# Nanobody substitutions against molybdopterin-guanine dinucleotide biosynthesis protein B

The target was molybdopterin-guanine dinucleotide biosynthesis protein B, or possibly one domain of it, from a Candidatus Competibacteraceae bacterium. The site was an acidic surface made mostly of loops. All structures and binding effects described here were inferred by computation, not observed in experiments.

Target sequence: MLLPAKTPVLGFVAPSGTGKTTLLKEVVRLLSEAGLRVGVIKQARDDFDLDRPGKDSYKLRKAGVERLLLASEKQSGLIIEQLEPHEPELTELLTLLDLEALDLVLVEGFRDCDFPKIELIRQSLATARYPVDPAIIAVATDSELTAGLATGLPKLDINQPVLVAEFIRDWMQQ

Starting nanobody sequence: QVQLQESGGGLVQAGGSLRLSCAASGNSFSFISIGWYRQAPGKEREFVAAIGYYGKTIYADSVKGRFTISRDNAKNTVYLQMNSLKPEDTAVYYCASGSGDYWGQGTQVTVSS

The two are predicted to dock like this:
Amino acid sequence: MLLPAKTPVLGFVAPSGTGKTTLLKEVVRLLSEAGLRVGVIKQARDDFDLDRPGKDSYKLRKAGVERLLLASEKQSGLIIEQLEPHEPELTELLTLLDLEALDLVLVEGFRDCDFPKIELIRQSLATARYPVDPAIIAVATDSELTAGLATGLPKLDINQPVLVAEFIRDWMQQ
Amino acid sequence: QVQLQESGGGLVQAGGSLRLSCAASGNSFSFISIGWYRQAPGKEREFVAAIGYYGKTIYADSVKGRFTISRDNAKNTVYLQMNSLKPEDTAVYYCASGSGDYWGQGTQVTVSS
């Protein structure tokens, strides 16, 4: 068994409608422009499908292929069929990313998993906040008031992705 | 699905101790954080303590030094050791996952004077 990867893993957690994906997109852009090789894991809805009926790849999967690798000059994609459906484990997904090729993995979702996370809070959605989680290392918010959250956590402006990206870079040096 | 079940509640005299258990089961159970919350009659539910899978803990100020949260990952169980209990600790105690998506049904703790 390989030793745990040294590549840092950091989550973004928020209720629906908070703008989590919008912030993550901007943060990835900023970190990539700074030269970091960034991987992303996104927890998707159970009914997603990356492929379409009628394509050869789709036909091969429906004929019983468990792992399909599509490759071109510009990109490769791996589709793994979950023949026995189960909740994916974050540690399993991390092994698929080739962590030695990455400087950082950002995670959208996996709210229950114990790994470092930035919690996103908008005042307009305050009633949808998560319970206390010891894995939260910072809060990105549009509010000065974060009652009910642990004191002493760094507060970041959710509307300034540059500051969030800067925090992540500083966190990675720890 | 994750299922949480509390146990260990009961009646105890002030100054006494109880240990609550939160047994967790389900398909996607690895690596989750668990917290304890309590609700007294006529009051809002309040945070008590939380523990990550790797052992990081947070306590509410009202219970620091008296309560200890721990976990046994081999048994998928989180414990709340409650010492030096006071009548003010009387409440229904709930365990919950870090996301708040999964809650137990609660166990009653009653501390008599």
């Amino acid at each position: 068994m390989l030793l745990p990867a040294k590549t840092p893993v950091l989550g973004f957690v928020a209720p629906s409608g908070t703008g989590k994906t919008t912030l993550l997109k901007e943060v990835v852009r900023l970190l990539s422009e700074a030269g970091l090789r960034v991987g992303v894991i996104k927890q998707a809805r159970d009914d997603f499908d990356l492929d379409r009926p009628g394509k050869d790849s789709y036909k091969l999967r429906k004929a019983g292929v468990e792992r399909l690798l599509l490759a071109s000059e510009k990109q490769s994609g791996l589709i793994i069929e979950q023949l026995e459906p189960h909740e994916p484990e974050l540690t399993e997904l991390l092994t698929l990313l080739d962590l030695e090729a990455l400087d950082l993995v950002l995670v959208e979702g996996f709210r229950d998993c114990d790994f470092p996370k930035i919690e996103l809070i908008r005042q307009s959605l305050a009633t949808a906040r998560y319970p206390v989680d010891p894995a939260i290392i910072a809060v990105a918010t549009d509010s000065e008031l974060t009652a009910g959250l642990a004191t002493g956590l760094p507060k970041l402006d959710i509307n300034q992705p540059v500051l969030v990206a800067e925090f992540i870079r500083d966190w990675m040096q720890q | 699905q994750v299922q949480l079940q509390e146990s260990g509640g009961g009646l105890v005299q002030a100054g006494g101790s109880l240990r609550l258990s939160c047994a967790a089961s389900g398909n996607s159970f690895s690596f989750i954080s668990i917290g304890w919350y309590r609700q007294a009659p006529g009051k809002e539910r309040e945070f008590v303590a939380a523990i990550g899978y790797y052992g990081k803990t947070i306590y509410a100020d009202s219970v620091k030094g008296r309560f200890t949260i721990s976990r046994d990952n081999a048994k998928n169980t989180v414990y709340l050791q409650m010492n030096s209990l006071k009548p003010e600790d009387t409440a229904v105690y709930y365990c919950a996952s870090g996301s708040g998506d999964y809650w137990g049904q609660g166990t009653q703790v009653t501390v008599s004077s």

Numbering is sequential along each chain and follows no antibody scheme. Initially, the binder's CDR1 paired with the backbone of target D112 and D114, CDR2 met target D114 and P134, and CDR3 gathered around target R111 and D112. Each step made substitutions in the parent sequence, meaning the best binder so far, and was judged against it.

## 1. K56Y and Y102K

In CDR2, K56 lay against target P134 and hydrogen-bonded to its backbone, while Y102 in CDR3 only grazed target D112. The pair was computed to be unfavorable and was dropped. No reliable pose emerged, so neither substitution could be singled out.

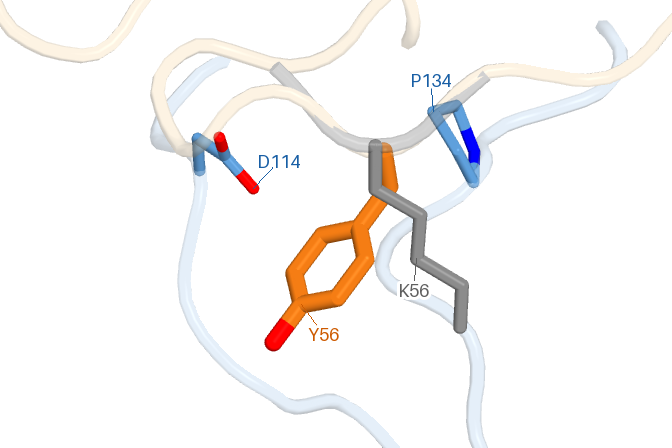
K56Y overlaid on the parent's pose, with the old side chain gray, the new one orange and target D114 and P134 blue. Only one of the repeated predictions is pictured each time, with dashes for its possible hydrogen bonds; some don't hold up in repeat predictions, and the text doesn't count them.

## 2. S99Y

S99 in CDR3 packed against target R111 and hydrogen-bonded to target D112 through both backbone and side chain. Predicted affinity was higher with tyrosine, which entered the parent sequence. Y99 kept the backbone bond, contacted target V13, A14, R111 and D112, and bonded to the A14 backbone. Its longer reach probably outweighed the lost serine bond in this version of the loop.

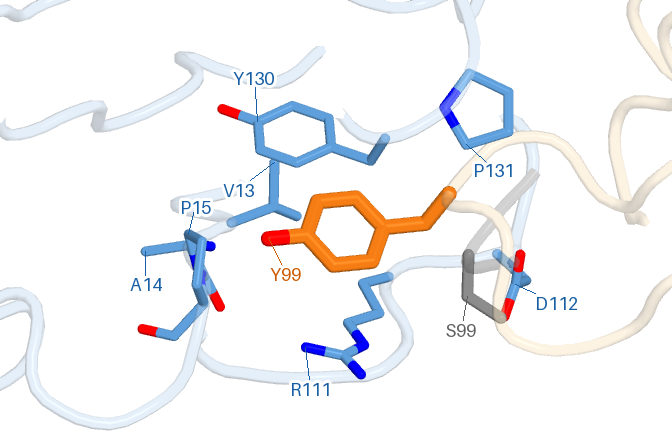
S99Y among target V13, A14, R111 and D112.

## 3. S97L and G100R

Within CDR3, S97 touched and hydrogen-bonded to target D112, and G100 had marginal contact with target D112 and P131. Together the substitutions were predicted to destabilize the complex greatly, and both were discarded. The variant could not be placed with confidence. Leucine cannot replace the hydroxyl bond and arginine may have crowded the loop, but these effects were not separated.

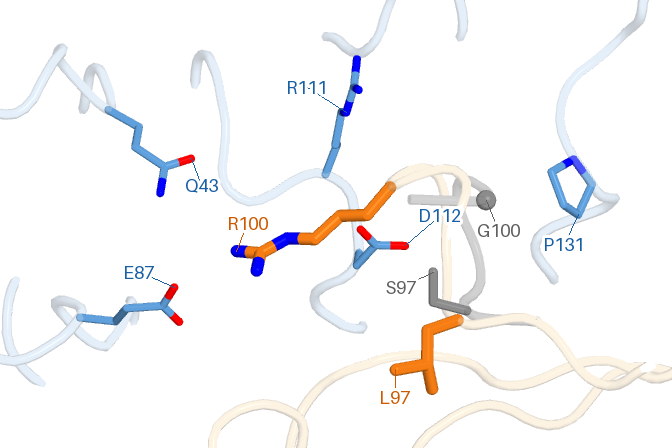
S97L and G100R overlaid on the parent's pose near target R111, D112 and P131.

## 4. G100E and D101G

Next to the lightly engaged G100, binder D101 formed a salt bridge with target R111 but also lay against the like-charged target D112. Moving the acid one position earlier gave much lower predicted affinity, and the parent sequence stood. With no dependable pose, the loss of the salt bridge and an altered loop shape both remained possible causes.

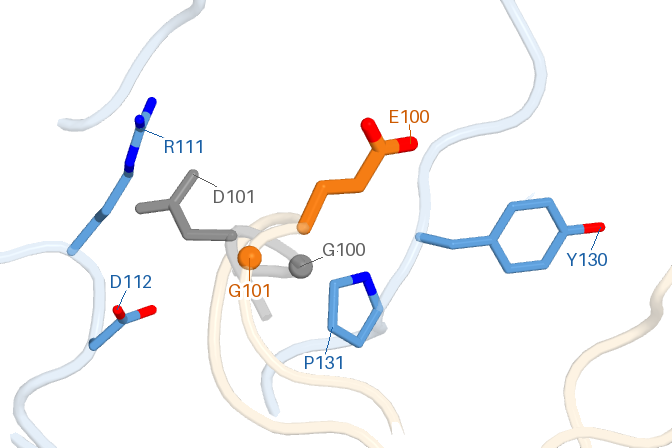
G100E and D101G beside target R111, D112, Y130 and P131.

## 5. G98P

G98 in CDR3 made a backbone hydrogen bond to target D112. Proline was predicted to stabilize the complex and was carried forward. It exchanged that bond for packing against target D112 and D133. Binder Y99 gave up its bond to target A14 and engaged target P131 and D133, while binder S33 and Y37 lost contacts with D133 and P131, respectively. Proline's compact ring may have filled space while restraining the loop in a suitable shape.

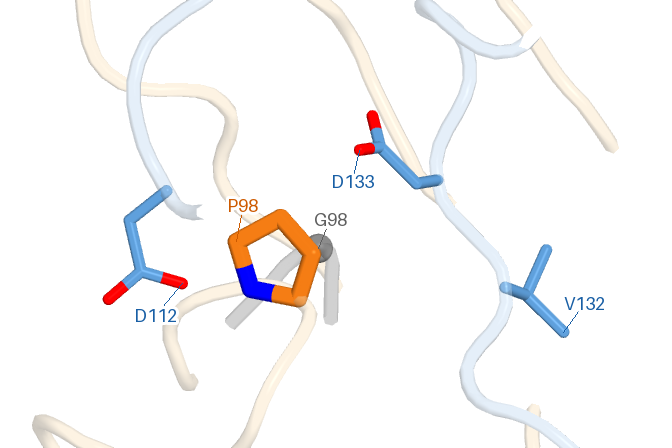
G98P with target D112, V132 and D133.

## 6. G52W

G52 in CDR2 sat just within reach of target D114 and P134. Tryptophan was computed to be strongly unfavorable and was rejected. No convincing pose was found, perhaps because a large ring could not fit where CDR2 approached the target.

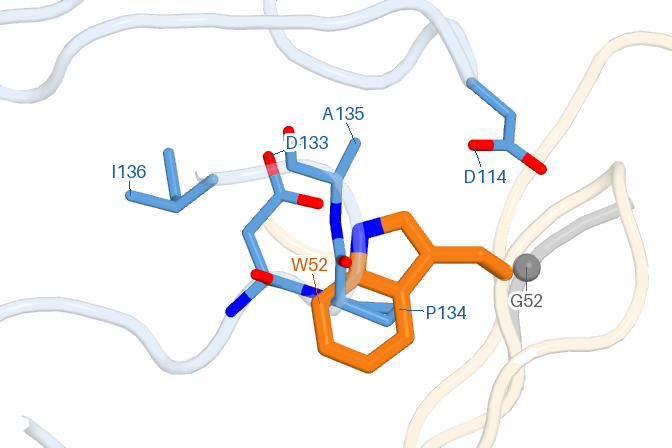
G52W overlaid on the parent's pose near target D114, D133 and P134.

## 7. Y53F and S97K

Y53 in CDR2 packed against target D114 and bonded to it through the binder backbone; S97 in CDR3 hydrogen-bonded to target D112. Predicted affinity was essentially unchanged, so neither substitution was kept. F53 preserved the contacts, suggesting that the hydroxyl was dispensable. K97 formed a salt bridge with target D112, but binder D101 lost its bridge to target R111, possibly offsetting the gain.

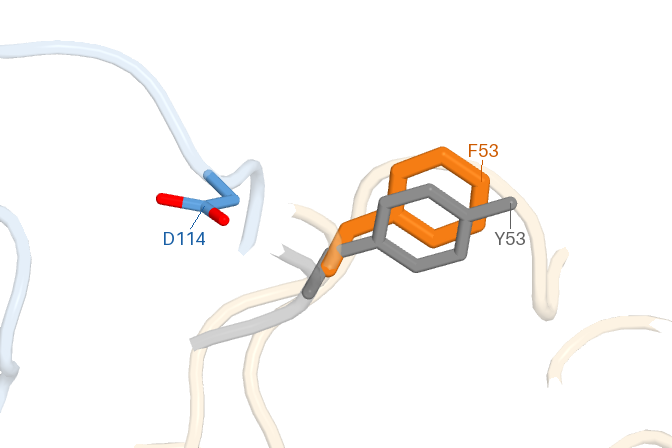
Y53F next to target D114.

## 8. P98M

Binder P98 rested against target D112 and D133. Methionine lowered predicted affinity, and proline stayed. M98 recovered the backbone bond to D112 and still touched D133, but its packing on D112 disappeared, as did that of binder S33 on target P134. Proline's shape and rigidity seemed to be worth more than the hydrogen bond.

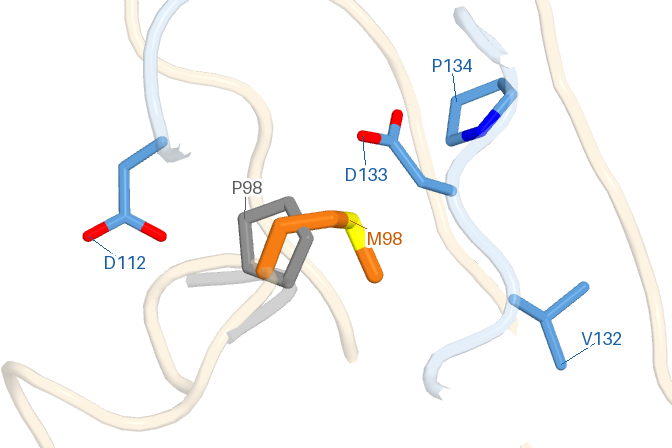
P98M with target D112, V132, D133 and P134.

## 9. Y54F and Y99M

Y54 in CDR2 met target D114 through packing and a backbone hydrogen bond. Y99 in CDR3 touched target V13, R111, P131 and D133 and bonded to D112 and D133. The combination was predicted to destabilize the complex substantially and was set aside. F54 retained its contacts and added target L2. M99 reached target R129 but lost P131 and D133, including the D133 hydrogen bond, making it the likelier cause, although this step alone could not establish that.

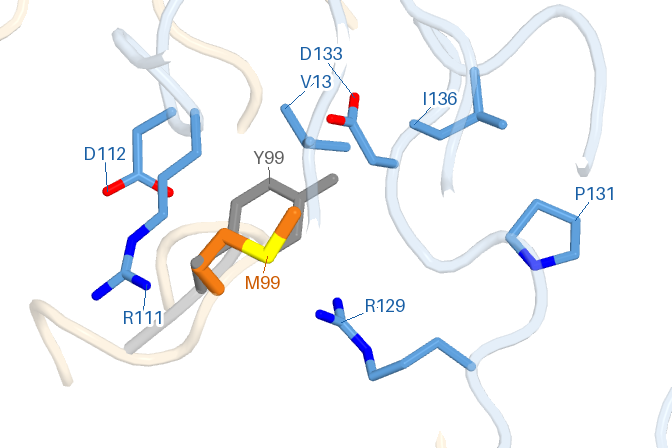
Y99M among target V13, R111, D112, R129, P131 and D133.

## 10. Y54F

Binder Y54, which lay against target D114, was now changed alone. The substitution was computed to be about neutral, and the parent sequence was retained. F54 again added target L2, and binder S28 gained a hydrogen bond to the backbone of target E87. Either ring appeared adequate, which implicated methionine in the previous step's loss.

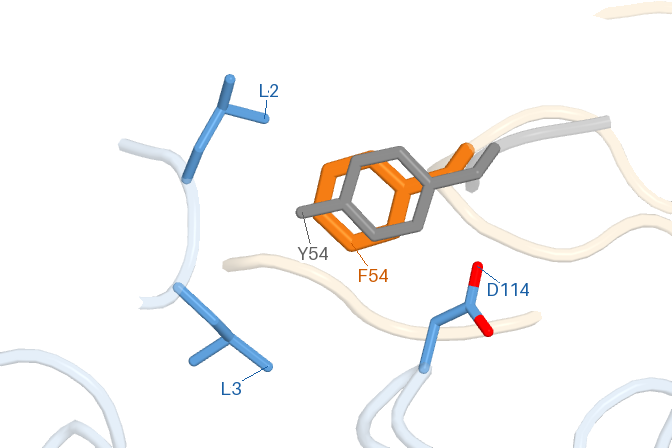
Y54F beside target L2, L3 and D114.

## 11. Y102R

At the end of CDR3, Y102 scarcely reached target D112. Arginine left predicted affinity about where it was and was not adopted. R102 formed salt bridges with target E87 and D112, while binder Y99 lost contact with target P131. The cost of desolvating the charges and ordering a long side chain may have cancelled the attraction.

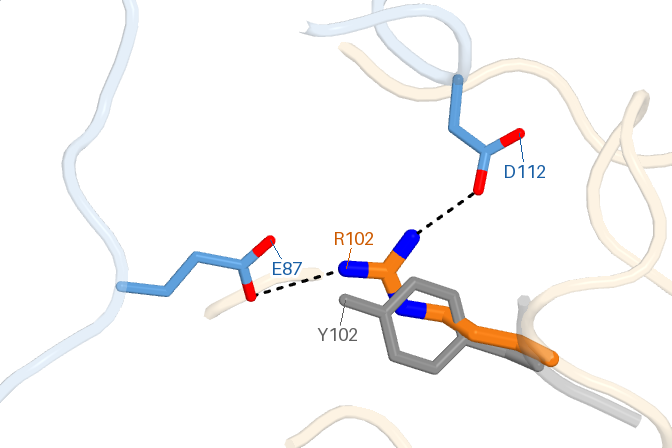
Y102R with target E87 and D112.

## 12. Y54F and Y99S

Binder Y54 contacted target D114, and binder Y99 spanned target V13, R111, P131 and D133. This pair was computed to be favorable and became the new parent sequence. F54 packed against target M1, L2 and D114, and S99 regained its side-chain bond to target D112. Binder P98 gained a backbone bond to target R111, although binder D101 lost its salt bridge there.

Since Y54F alone had been neutral, the gain appeared to require the return to serine. Tyrosine had been preferred beside G98, so the best choice at position 99 probably depended on the neighboring proline, and perhaps on F54.

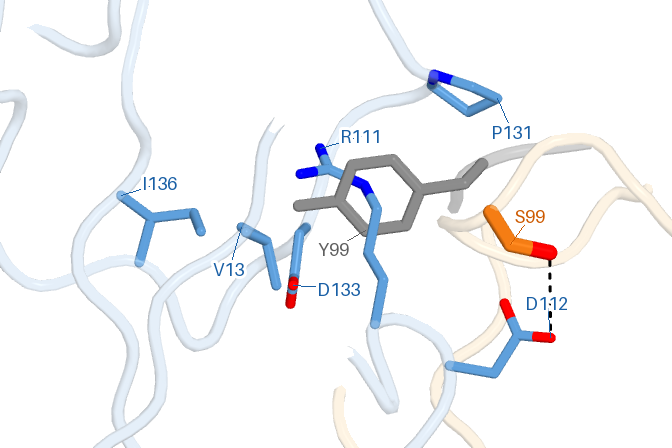
Y99S among target V13, R111, D112, P131 and D133.

## 13. P98W

Binder P98 now nestled against target R111, D112 and D133, with its backbone bonded to R111. Predicted affinity was far lower with tryptophan, so proline was kept. The variant had no trustworthy pose. As with methionine, added bulk and lost backbone restraint were plausible explanations.

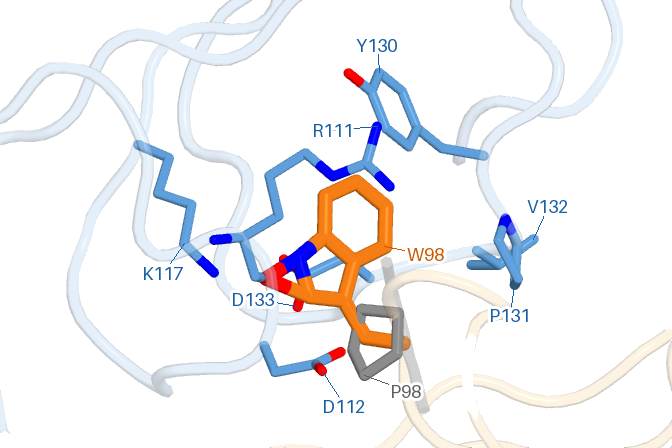
P98W near target R111, D112, P131 and D133.

## 14. F54L

F54 in CDR2 lay across target M1, L2 and D114. Leucine was predicted to destabilize the complex and was not retained. The backbone bond to D114 survived, but the packing did not. This position seemed to need the broad face of an aromatic ring more than hydrophobicity alone.

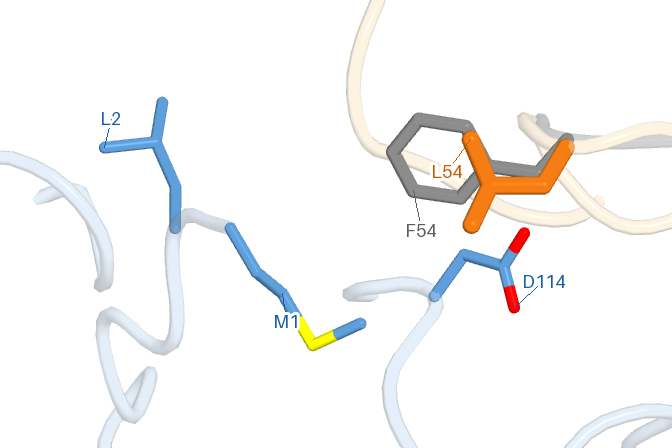
F54L beside target M1, L2 and D114.

## 15. S33G

S33 in CDR1 paired backbone to backbone with target D112 and touched target P134. Removing its side chain was computed to be highly unfavorable, and serine remained. G33 kept the bond but lost P134, and binder F31 lost target L2, while some packing appeared elsewhere. These modest changes did not explain so large an effect; glycine may also have loosened the strand.

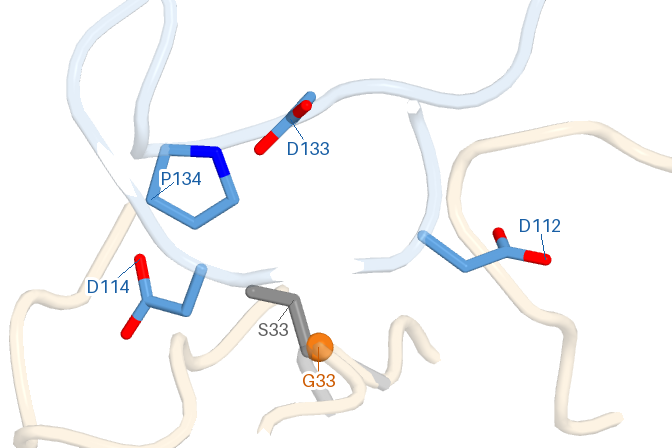
S33G with target D112, D114, D133 and P134.

## 16. N27I and A50V

N27 in CDR1 skirted target E89, and A50 in CDR2 packed against target P134. The pair made no appreciable difference to predicted affinity and was left out. I27 remained peripheral, V50 added target V132, and binder W103 picked up target P131. The extra packing was apparently accommodated without a net benefit.

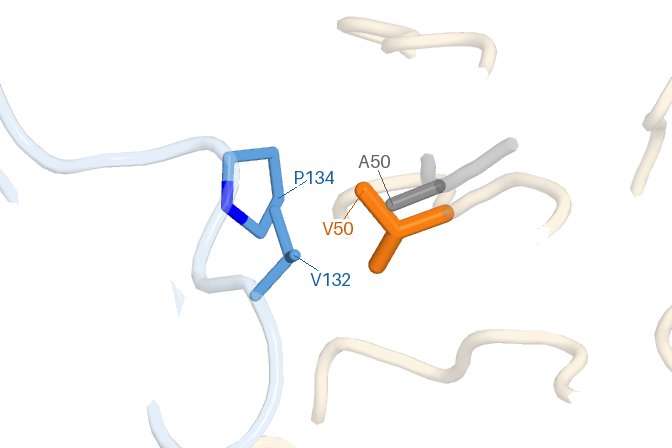
A50V next to target V132 and P134.

## 17. G100Y

G100 in CDR3 made only glancing contact with target P131. Tyrosine was predicted to destabilize the complex severely, leaving the parent sequence unchanged. As in both earlier replacements of G100, no reliable pose resulted, and here no second substitution could share the blame. The loop probably needed glycine's small size or its unusual backbone freedom.

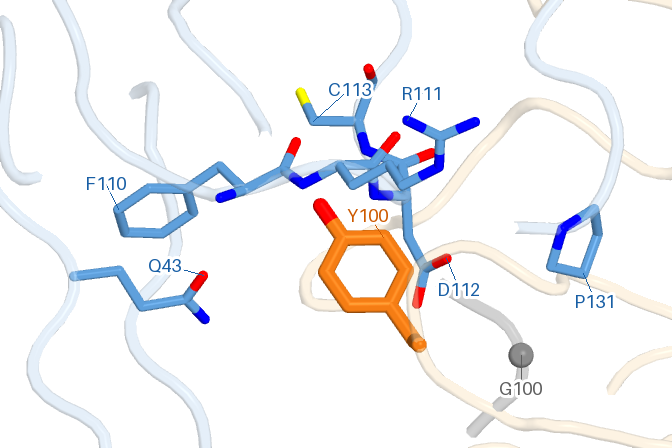
G100Y overlaid on the parent's pose near target F110, R111, D112 and P131.

## The resulting design and the target's preferences

The best design came from step 12, and its predicted affinity was much higher than that of the start. It had a confidently modelled interface and differed only by Y54F and G98P, since position 99 had returned to serine.

Final sequence: QVQLQESGGGLVQAGGSLRLSCAASGNSFSFISIGWYRQAPGKEREFVAAIGYFGKTIYADSVKGRFTISRDNAKNTVYLQMNSLKPEDTAVYYCASPSGDYWGQGTQVTVSS

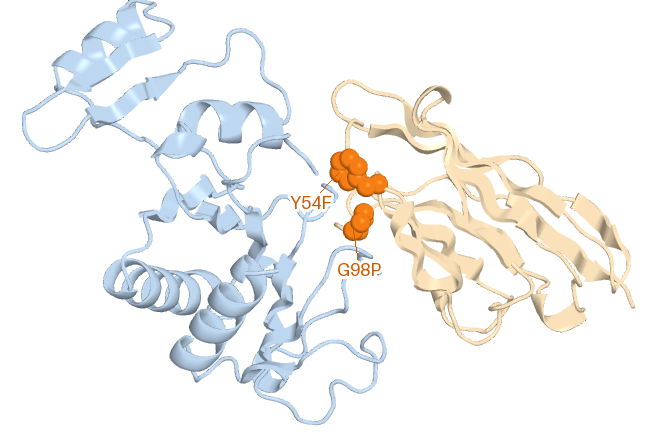
The final complex, with the target pale blue, the binder pale orange and the side chains changed by Y54F and G98P as orange spheres.

The predictions favored a binder that held target D112 and D114 through hydrogen bonds and close packing. Binder F31 and S33 supplied backbone pairing, while the hydroxyls of S97 and S99 engaged target D112. Proline was preferred at binder position 98, with serine at 99 once P98 and F54 were present. Aromatic rings at 53 and 54 suited target D114, with F54 also reaching the target's N terminus. Binder Y37, F47, A50, K56 and I58 covered target P131, V132 and P134, although their individual contributions were not isolated.

The predictions disfavored large rings in place of binder G52 or G100, glycine at 33, leucine at 54, methionine or tryptophan at 98, and methionine at 99. Despite the acidic site, variants that added salt bridges from binder positions 97 or 102 brought no computed gain, so fit and loop shape appeared to matter more than added positive charge.